The starting design was a three-helix minibinder of 86 residues, set against a uracil-DNA glycosylase family protein. All structures and binding effects described here were predicted by computation, and none was measured.

Target sequence: MLNNKAKKKKTKTDTPEIELRPFPPFLPPNATVLMMGSFPPMKEKRAMAFHYPNFQNDMWRVYGLVFFGDATHFQVPGEKMFDAARIKAFLTERGIGSCPGVRRAIRTHGNASDAFLQVVETVELPEILREIPQCRRICTTGGKATEILFALLTAEKKGKDVKTGETVPARCGDRTLLVTRLPSTSRAYPMPLAKKAEAYRTFFRAAGFAVAEEASPSI

Starting design: MESEEPAAQRDFSDLSNPRVPIDLKLGNLLETAEAVREEKEAGHDPALAAEMEATLQERIEIMRELIPEFNEEQRAFFEEILASVQ

Structure prediction before any mutation:
Amino acid sequence: MLNNKAKKKKTKTDTPEIELRPFPPFLPPNATVLMMGSFPPMKEKRAMAFHYPNFQNDMWRVYGLVFFGDATHFQVPGEKMFDAARIKAFLTERGIGSCPGVRRAIRTHGNASDAFLQVVETVELPEILREIPQCRRICTTGGKATEILFALLTAEKKGKDVKTGETVPARCGDRTLLVTRLPSTSRAYPMPLAKKAEAYRTFFRAAGFAVAEEASPSI
Amino acid sequence: MESEEPAAQRDFSDLSNPRVPIDLKLGNLLETAEAVREEKEAGHDPALAAEMEATLQERIEIMRELIPEFNEEQRAFFEEILASVQ
Repeated sequence: MLNNKAKKKKTKTDTPEIELRPFPPFLPPNATVLMMGSFPPMKEKRAMAFHYPNFQNDMWRVYGLVFFGDATHFQVPGEKMFDAARIKAFLTERGIGSCPGVRRAIRTHGNASDAFLQVVETVELPEILREIPQCRRICTTGGKATEILFALLTAEKKGKDVKTGETVPARCGDRTLLVTRLPSTSRAYPMPLAKKAEAYRTFFRAAGFAVAEEASPSI
Repeated sequence: MESEEPAAQRDFSDLSNPRVPIDLKLGNLLETAEAVREEKEAGHDPALAAEMEATLQERIEIMRELIPEFNEEQRAFFEEILASVQ
């Protein structure tokens, strides 16, 4: 009896696939700030092998504007690609970490929507923070990331009650933190790039970073 | 008229691009709808919320024109999104 023609390829559709985050946390030992998103996009959306990899994601345009007055600073000239090595060197130099709050998740509806992200496992935040002992500030990149992070913290607010742009004191064990919710850099989040950049500029200035003034560009 | 792009460089937020799968377009529309609701509930920048709402309505109209390409599940999902912003 040769029943194996009906190969058992289907267990995958009966049990949703659990995805592991594709990139490890990026934790320069000198980091004073940790940037925390929810979960990286699907593999077919990526234009580099690093955090916020989708070319249409505004994160590295925001960083270019905030720190250099140039939205294309972290792009490969003449290509629709990001320069991951330049980004990593910059983050290391300035002491900025990056880590999604979710380690493992299931994507319902087969897409990147954070609203349908089923969280299976969050990061071990105390272990992350031990790698960056000088870090006293975390910024989140959108509402889902904020909800996830605040579930890992002791704070007087729930993550869902933290407004975009708001800074909230919190603790992780003995570590005292300031947490700022920042706008998502996904283009599905319809805030204009200049408004996103202004929010991130305000955050980085308050965190003690030298930032480019927005009024200096071509004039 | 729009030429093919490598998938890594495709703008998945462009709902008019025929090379973006319908499921991804619907996921992006839902994310947009959630963002608008969140900004309106925050209540501290009504001008921004109105701008974002206008963008959401434009994206909804693009998706309405694609309804003939939806399967049953995609149509049900789209109706859920519309109900969530009513």

The binder's N-terminal loop ran past target Lys45, Gln56 and Lys80. Its first helix lay across the target loops spanning Asn111 to Phe116 and Ser186 to Met191, and its second helix also leaned on the latter. Binder Glu5, Glu38 and Asp45 formed salt bridges with target Lys80, Arg181 and Lys195, respectively.

## A35T

Binder Ala35, in the first helix, rested against target Tyr189. The A35T variant ranked far lower than the start. Threonine still met Tyr189, but the binder shifted and lost hydrogen bonds to target Asn111 and Ser186, suggesting too little room for a branched side chain.

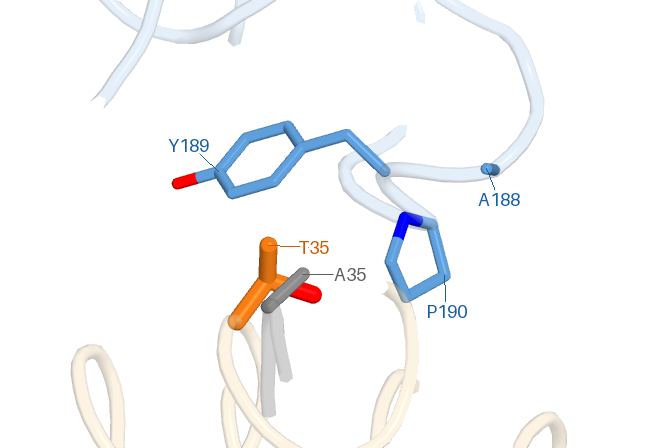
A35T beside target Ala188, Tyr189 and Pro190, with the old side chain gray, the new one orange and target residues blue. Only one of the repeated predictions is pictured each time, with dashes for its possible hydrogen bonds; the discussion ignores those that don't recur across predictions.

## D45E/T55W

Binder Asp45, in a loop, paired with target Lys195, while Thr55 in the second helix touched target Pro190. Predicted binding was far weaker with D45E/T55W than for the start. The binder could not be placed reliably; tryptophan may have crowded the proline, though the longer acid could also have contributed.

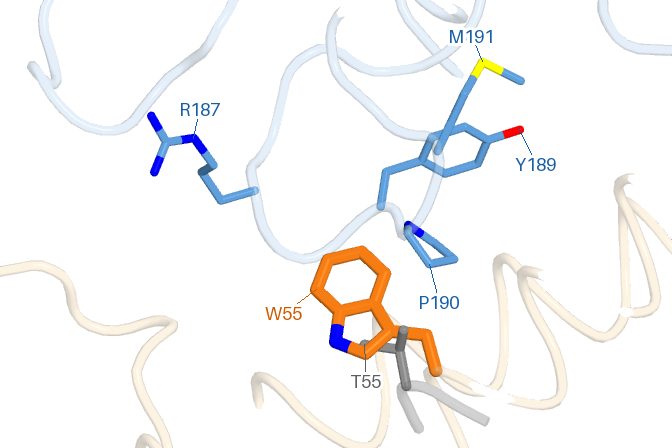
T55W with target Arg187, Tyr189, Pro190 and Met191.

## L48R/T55W

The same tryptophan was combined with a replacement of second-helix Leu48, which lay against target Met191. This variant ranked far below the start, again without a dependable pose. The shared T55W pointed to excess bulk near target Pro190, but it was never tested alone.

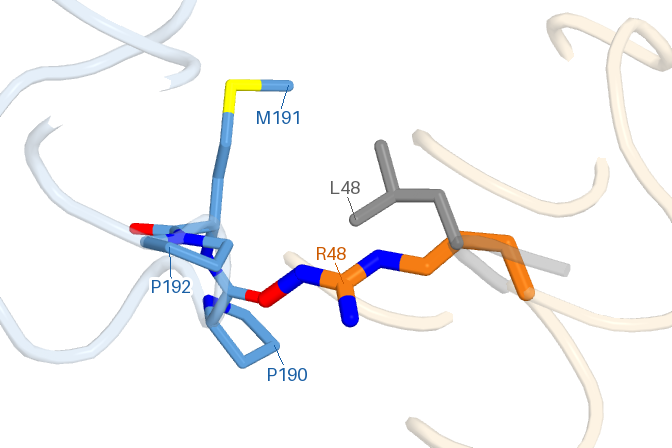
L48R near target Pro190, Met191 and Pro192.

## R10A/L30F

Binder Arg10, in the N-terminal loop, grazed target Gln56, and first-helix Leu30 contacted target Ala115 and Phe116. R10A/L30F left the ranking about level, so the start remained the running best. Ala10 still grazed Gln56, and Phe30 kept only Ala115. The shifted binder gained a hydrogen bond to target Ser113 and lost the one to Ser186, perhaps an even trade.

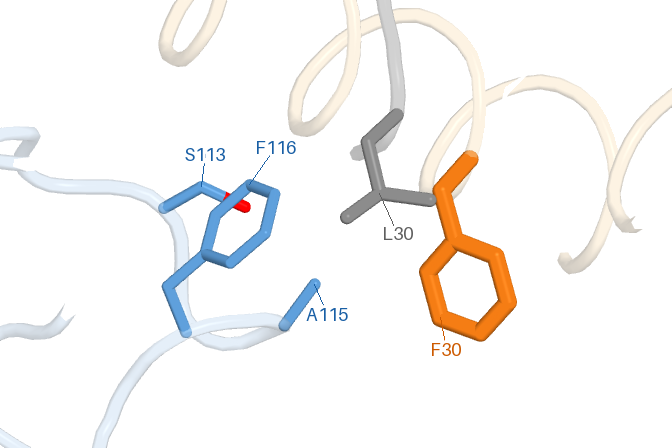
L30F with target Ser113, Ala115 and Phe116.

## E38D

Glu38, in the binder's first helix, formed a salt bridge with target Arg181. Shortening it to aspartate strengthened predicted binding, and E38D became the running best. The bridge survived, and contacts with target His109, Ala112 and Met191 appeared elsewhere as others dropped away. The shorter acid may have held the charge pair at a distance that better suited the surrounding interface.

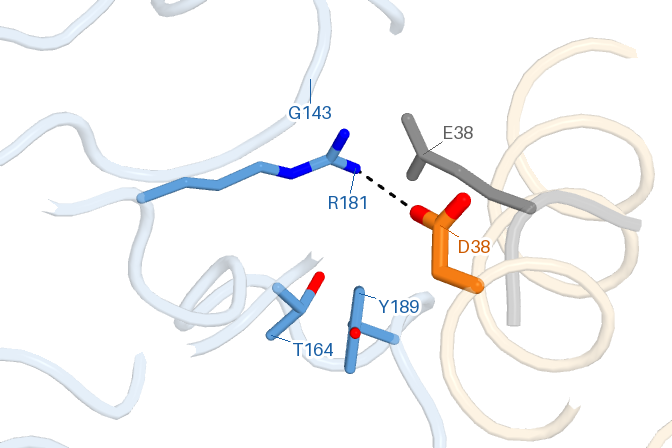
E38D among target Gly143, Thr164, Arg181 and Tyr189.

## A8N/T32L

In the running best, loop residue Ala8 shared a backbone hydrogen bond with target Glu44. First-helix Thr32 hydrogen-bonded to the backbone of target Ala188 and touched Pro190. A8N/T32L ranked far lower and yielded no reliable pose. Leucine is larger than threonine and lacks its hydroxyl, a plausible cause, although A8N could not be excluded.

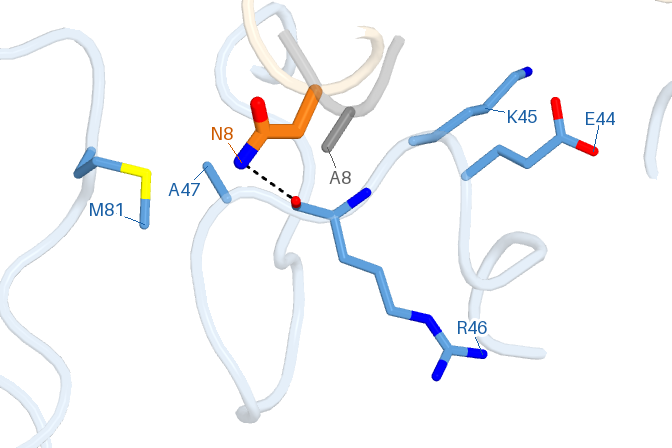
A8N beside target Glu44, Lys45, Arg46, Ala47 and Met81.

## Q9S

Binder Gln9, in the N-terminal loop, lay against target Lys80. Predicted binding hardly changed with Q9S, which was not kept. Serine only brushed the lysine, so that packing probably mattered little.

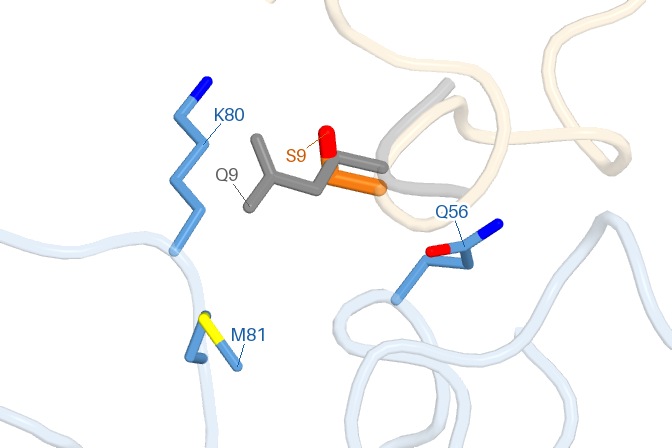
Q9S with target Gln56, Lys80 and Met81.

## E5F/E31W

Loop residue Glu5 had no stable partner in the running best, whereas first-helix Glu31 hydrogen-bonded to target Ser186 and touched Ala188. E5F/E31W ranked lower. Phe5 reached target Met48 and Met81, and Trp31 covered target Ser184, Ser186 and Ala188. However, the Ser186 hydrogen bond disappeared, as did those from binder Ala8 and Thr32. The added packing apparently did not repay these polar losses.

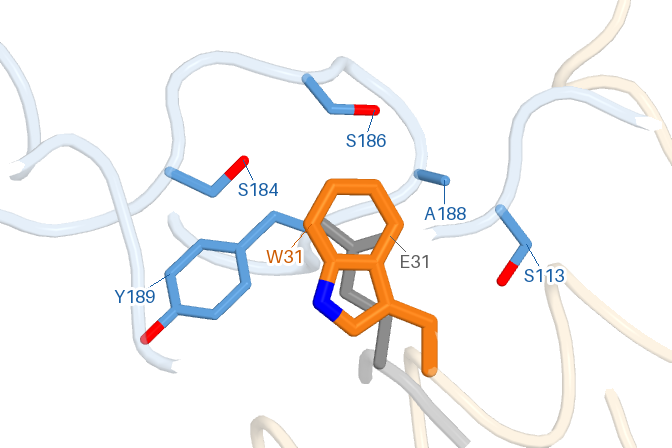
E31W near target Ser184, Ser186, Ala188 and Tyr189.

## L24D/R59I

First-helix Leu24 contacted target Asn111 and Ala112, and second-helix Arg59 hydrogen-bonded to the backbone of target Ala188. With L24D/R59I, predicted binding was weaker. Asp24 gained a hydrogen bond to Asn111, but Ile59 found no lasting partner, and the binder moved, shedding N-terminal loop contacts. Losing either the nonpolar side chain or arginine's hydrogen bond could have been responsible.

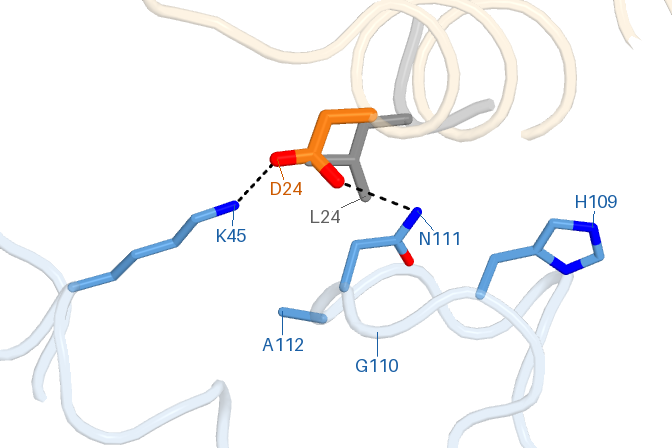
L24D with target Lys45, His109, Asn111 and Ala112.

## D11A/M52L

Binder loop residue Asp11 touched target Gln56, while second-helix Met52 sat against target Pro190 and Met191. The variant ranked below the running best. Leu52 kept methionine's partners, but Ala11 merely skimmed target Arg187, and in the shifted pose binder Ala8, Phe12 and Ser13 lost their contacts. A loosened loop may have outweighed new packing along the first helix.

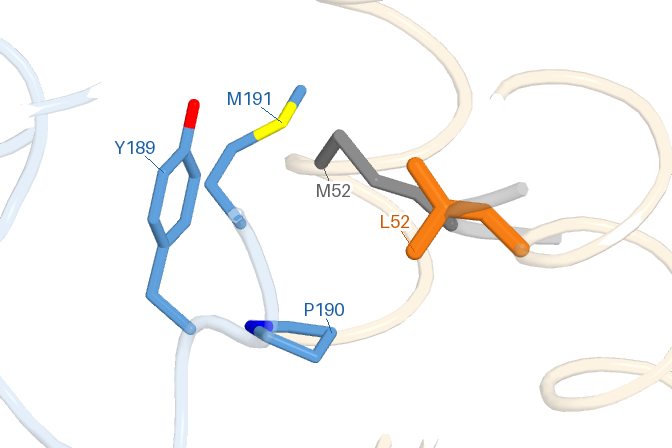
M52L beside target Tyr189, Pro190 and Met191.

## L24S/R59E

These replacements again removed binder Leu24, next to target Asn111 and Ala112, and Arg59, bonded to target Ala188. Predicted binding was much weaker. Ser24 retained only Asn111, Glu59 had no consistent contact, and N-terminal loop contacts were lost as the binder shifted. Like isoleucine, glutamate cannot donate arginine's hydrogen bond, which may explain part of the decline.

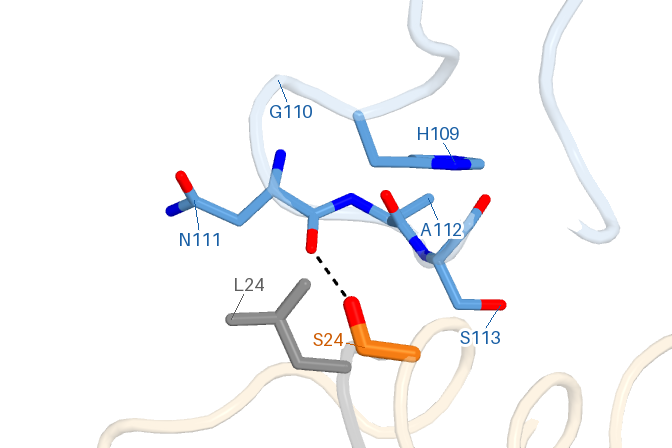
L24S near the target loop from His109 to Ser113.

## Q9V/L30F

Binder Gln9 touched target Lys80, and Leu30 now rested on target Ala115. Q9V/L30F ranked about the same as the running best and was set aside. Both contacts persisted, and Val9 added a backbone hydrogen bond to target Gln56. Both positions again seemed tolerant.

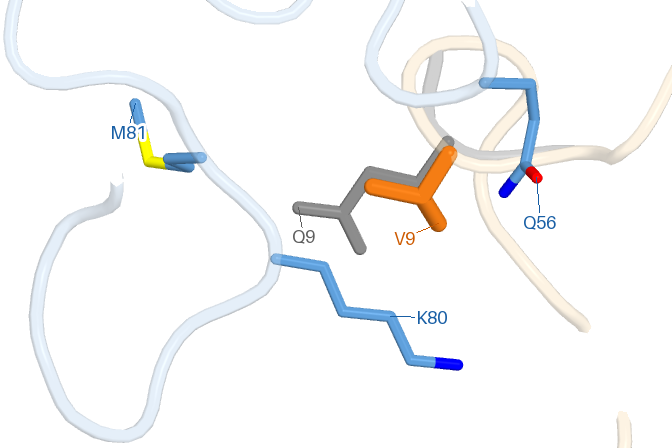
Q9V with target Gln56, Lys80 and Met81.

## L24I/A35G

In the first helix, Leu24 met target Asn111 and Ala112, and Ala35 met target Tyr189. L24I/A35G ranked higher and joined E38D in the running best. Ile24 lay against target Lys45 instead, while Gly35 only lightly contacted target Tyr189 and Pro190. Relief of crowding would fit the A35T result, but the replacements were not tested separately.

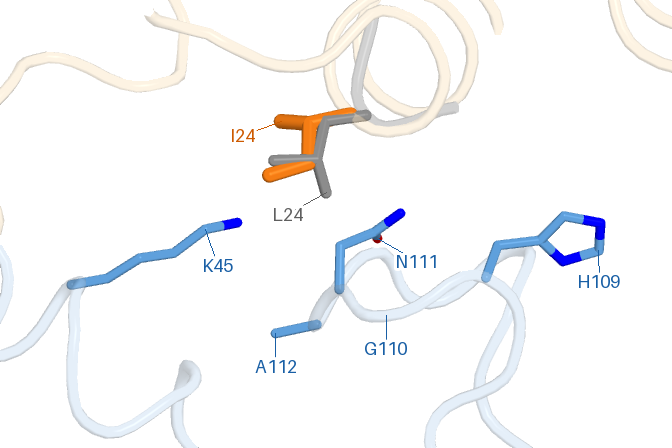
L24I among target Lys45, His109, Asn111 and Ala112.

## F12W/E31K

Binder loop residue Phe12 leaned on target Lys45, and Glu31 now hydrogen-bonded to target Ser184 and Ser186 while touching Ala188. Predicted binding grew stronger with F12W/E31K, and both replacements were carried forward. Trp12 spanned target Glu44 and Lys45. Lys31 formed a salt bridge with target Asp114 and lay along Ser186, Ala188 and Tyr189. The broader ring and new charge pair together probably outweighed the lost serine bonds and binder Glu34's approach to the like-charged Asp114.

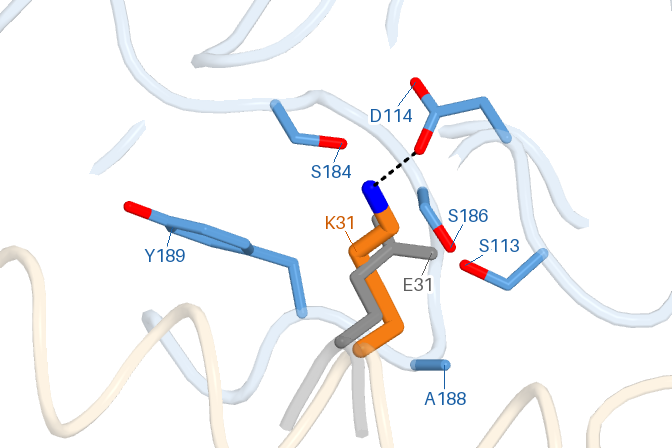
E31K with target Asp114, Ser184, Ser186, Ala188 and Tyr189.

## E51D

Second-helix Glu51 made only glancing contact with target Pro192. E51D left predicted binding essentially unchanged and was not adopted. Aspartate had no steady partner, consistent with a peripheral position.

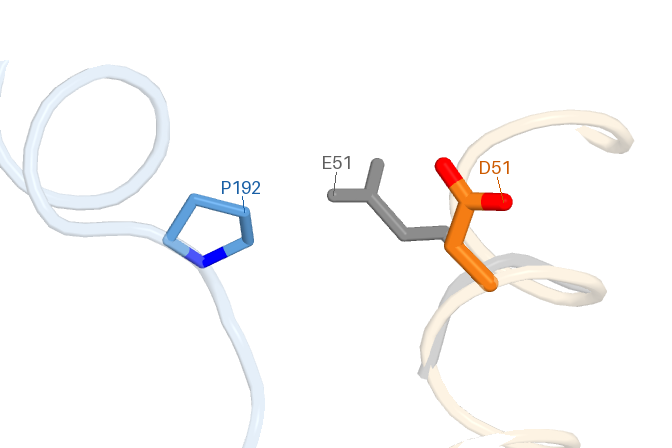
E51D near target Pro192.

## W12K/E51R

Binder Trp12 covered target Glu44 and Lys45, while Glu51 grazed target Pro192. W12K/E51R ranked lower than the running best. Arg51 still grazed the proline, but Lys12 held no stable contact, and the binder shifted, losing contacts from its Ala8, Asp11 and Ser13. The aromatic ring had likely helped seat the loop.

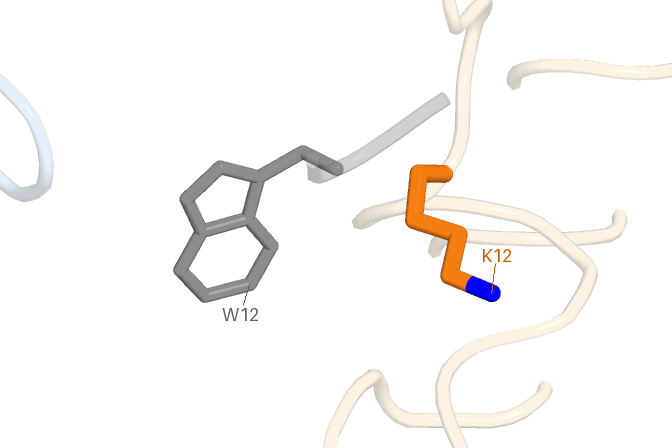
W12K with the old binder laid onto the new pose and no target residue close enough to draw.

## The resulting design

The overall best carried F12W/L24I/E31K/A35G/E38D. It ranked far higher than the start, with a confidently predicted interface.

Final design: MESEEPAAQRDWSDLSNPRVPIDIKLGNLLKTAEGVRDEKEAGHDPALAAEMEATLQERIEIMRELIPEFNEEQRAFFEEILASVQ

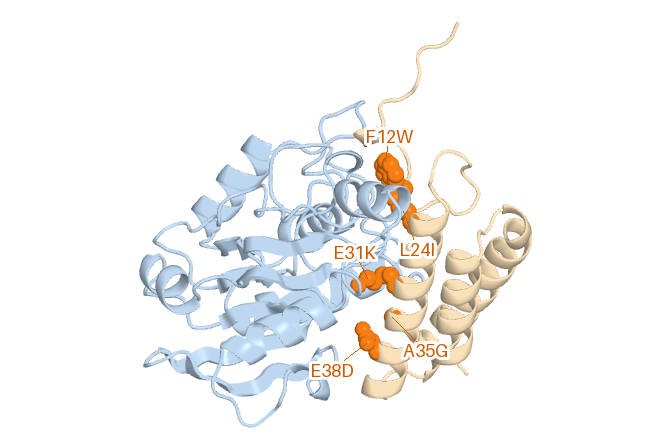
The final complex, with the target pale blue, the binder pale orange and side chains that differ from the start as orange spheres.

On the binder's first helix, the predictions favored a short acid at position 38 facing target Arg181, the only improvement isolated by a single replacement. Paired replacements supported nonpolar isoleucine at 24 near target Met42 and Lys45, lysine at 31 opposite target Asp114, glycine at 35 beside target Tyr189, and a large aromatic at loop position 12 over target Glu44 and Lys45.

The higher-ranking designs also retained binder Thr32 and Arg59 for hydrogen bonds to the target's Ala188 backbone, along with binder Ala8, Asp11 and Asp45 and the second-helix packing of Leu48, Met52 and Thr55. Binder positions 9, 10, 30 and 51 appeared more permissive. The predictions disfavored threonine at 35 and, on evidence from paired replacements only, tryptophan at 31 or 55, lysine at 12, small polar residues at 24, and loss of the hydrogen-bond donors at 32 and 59.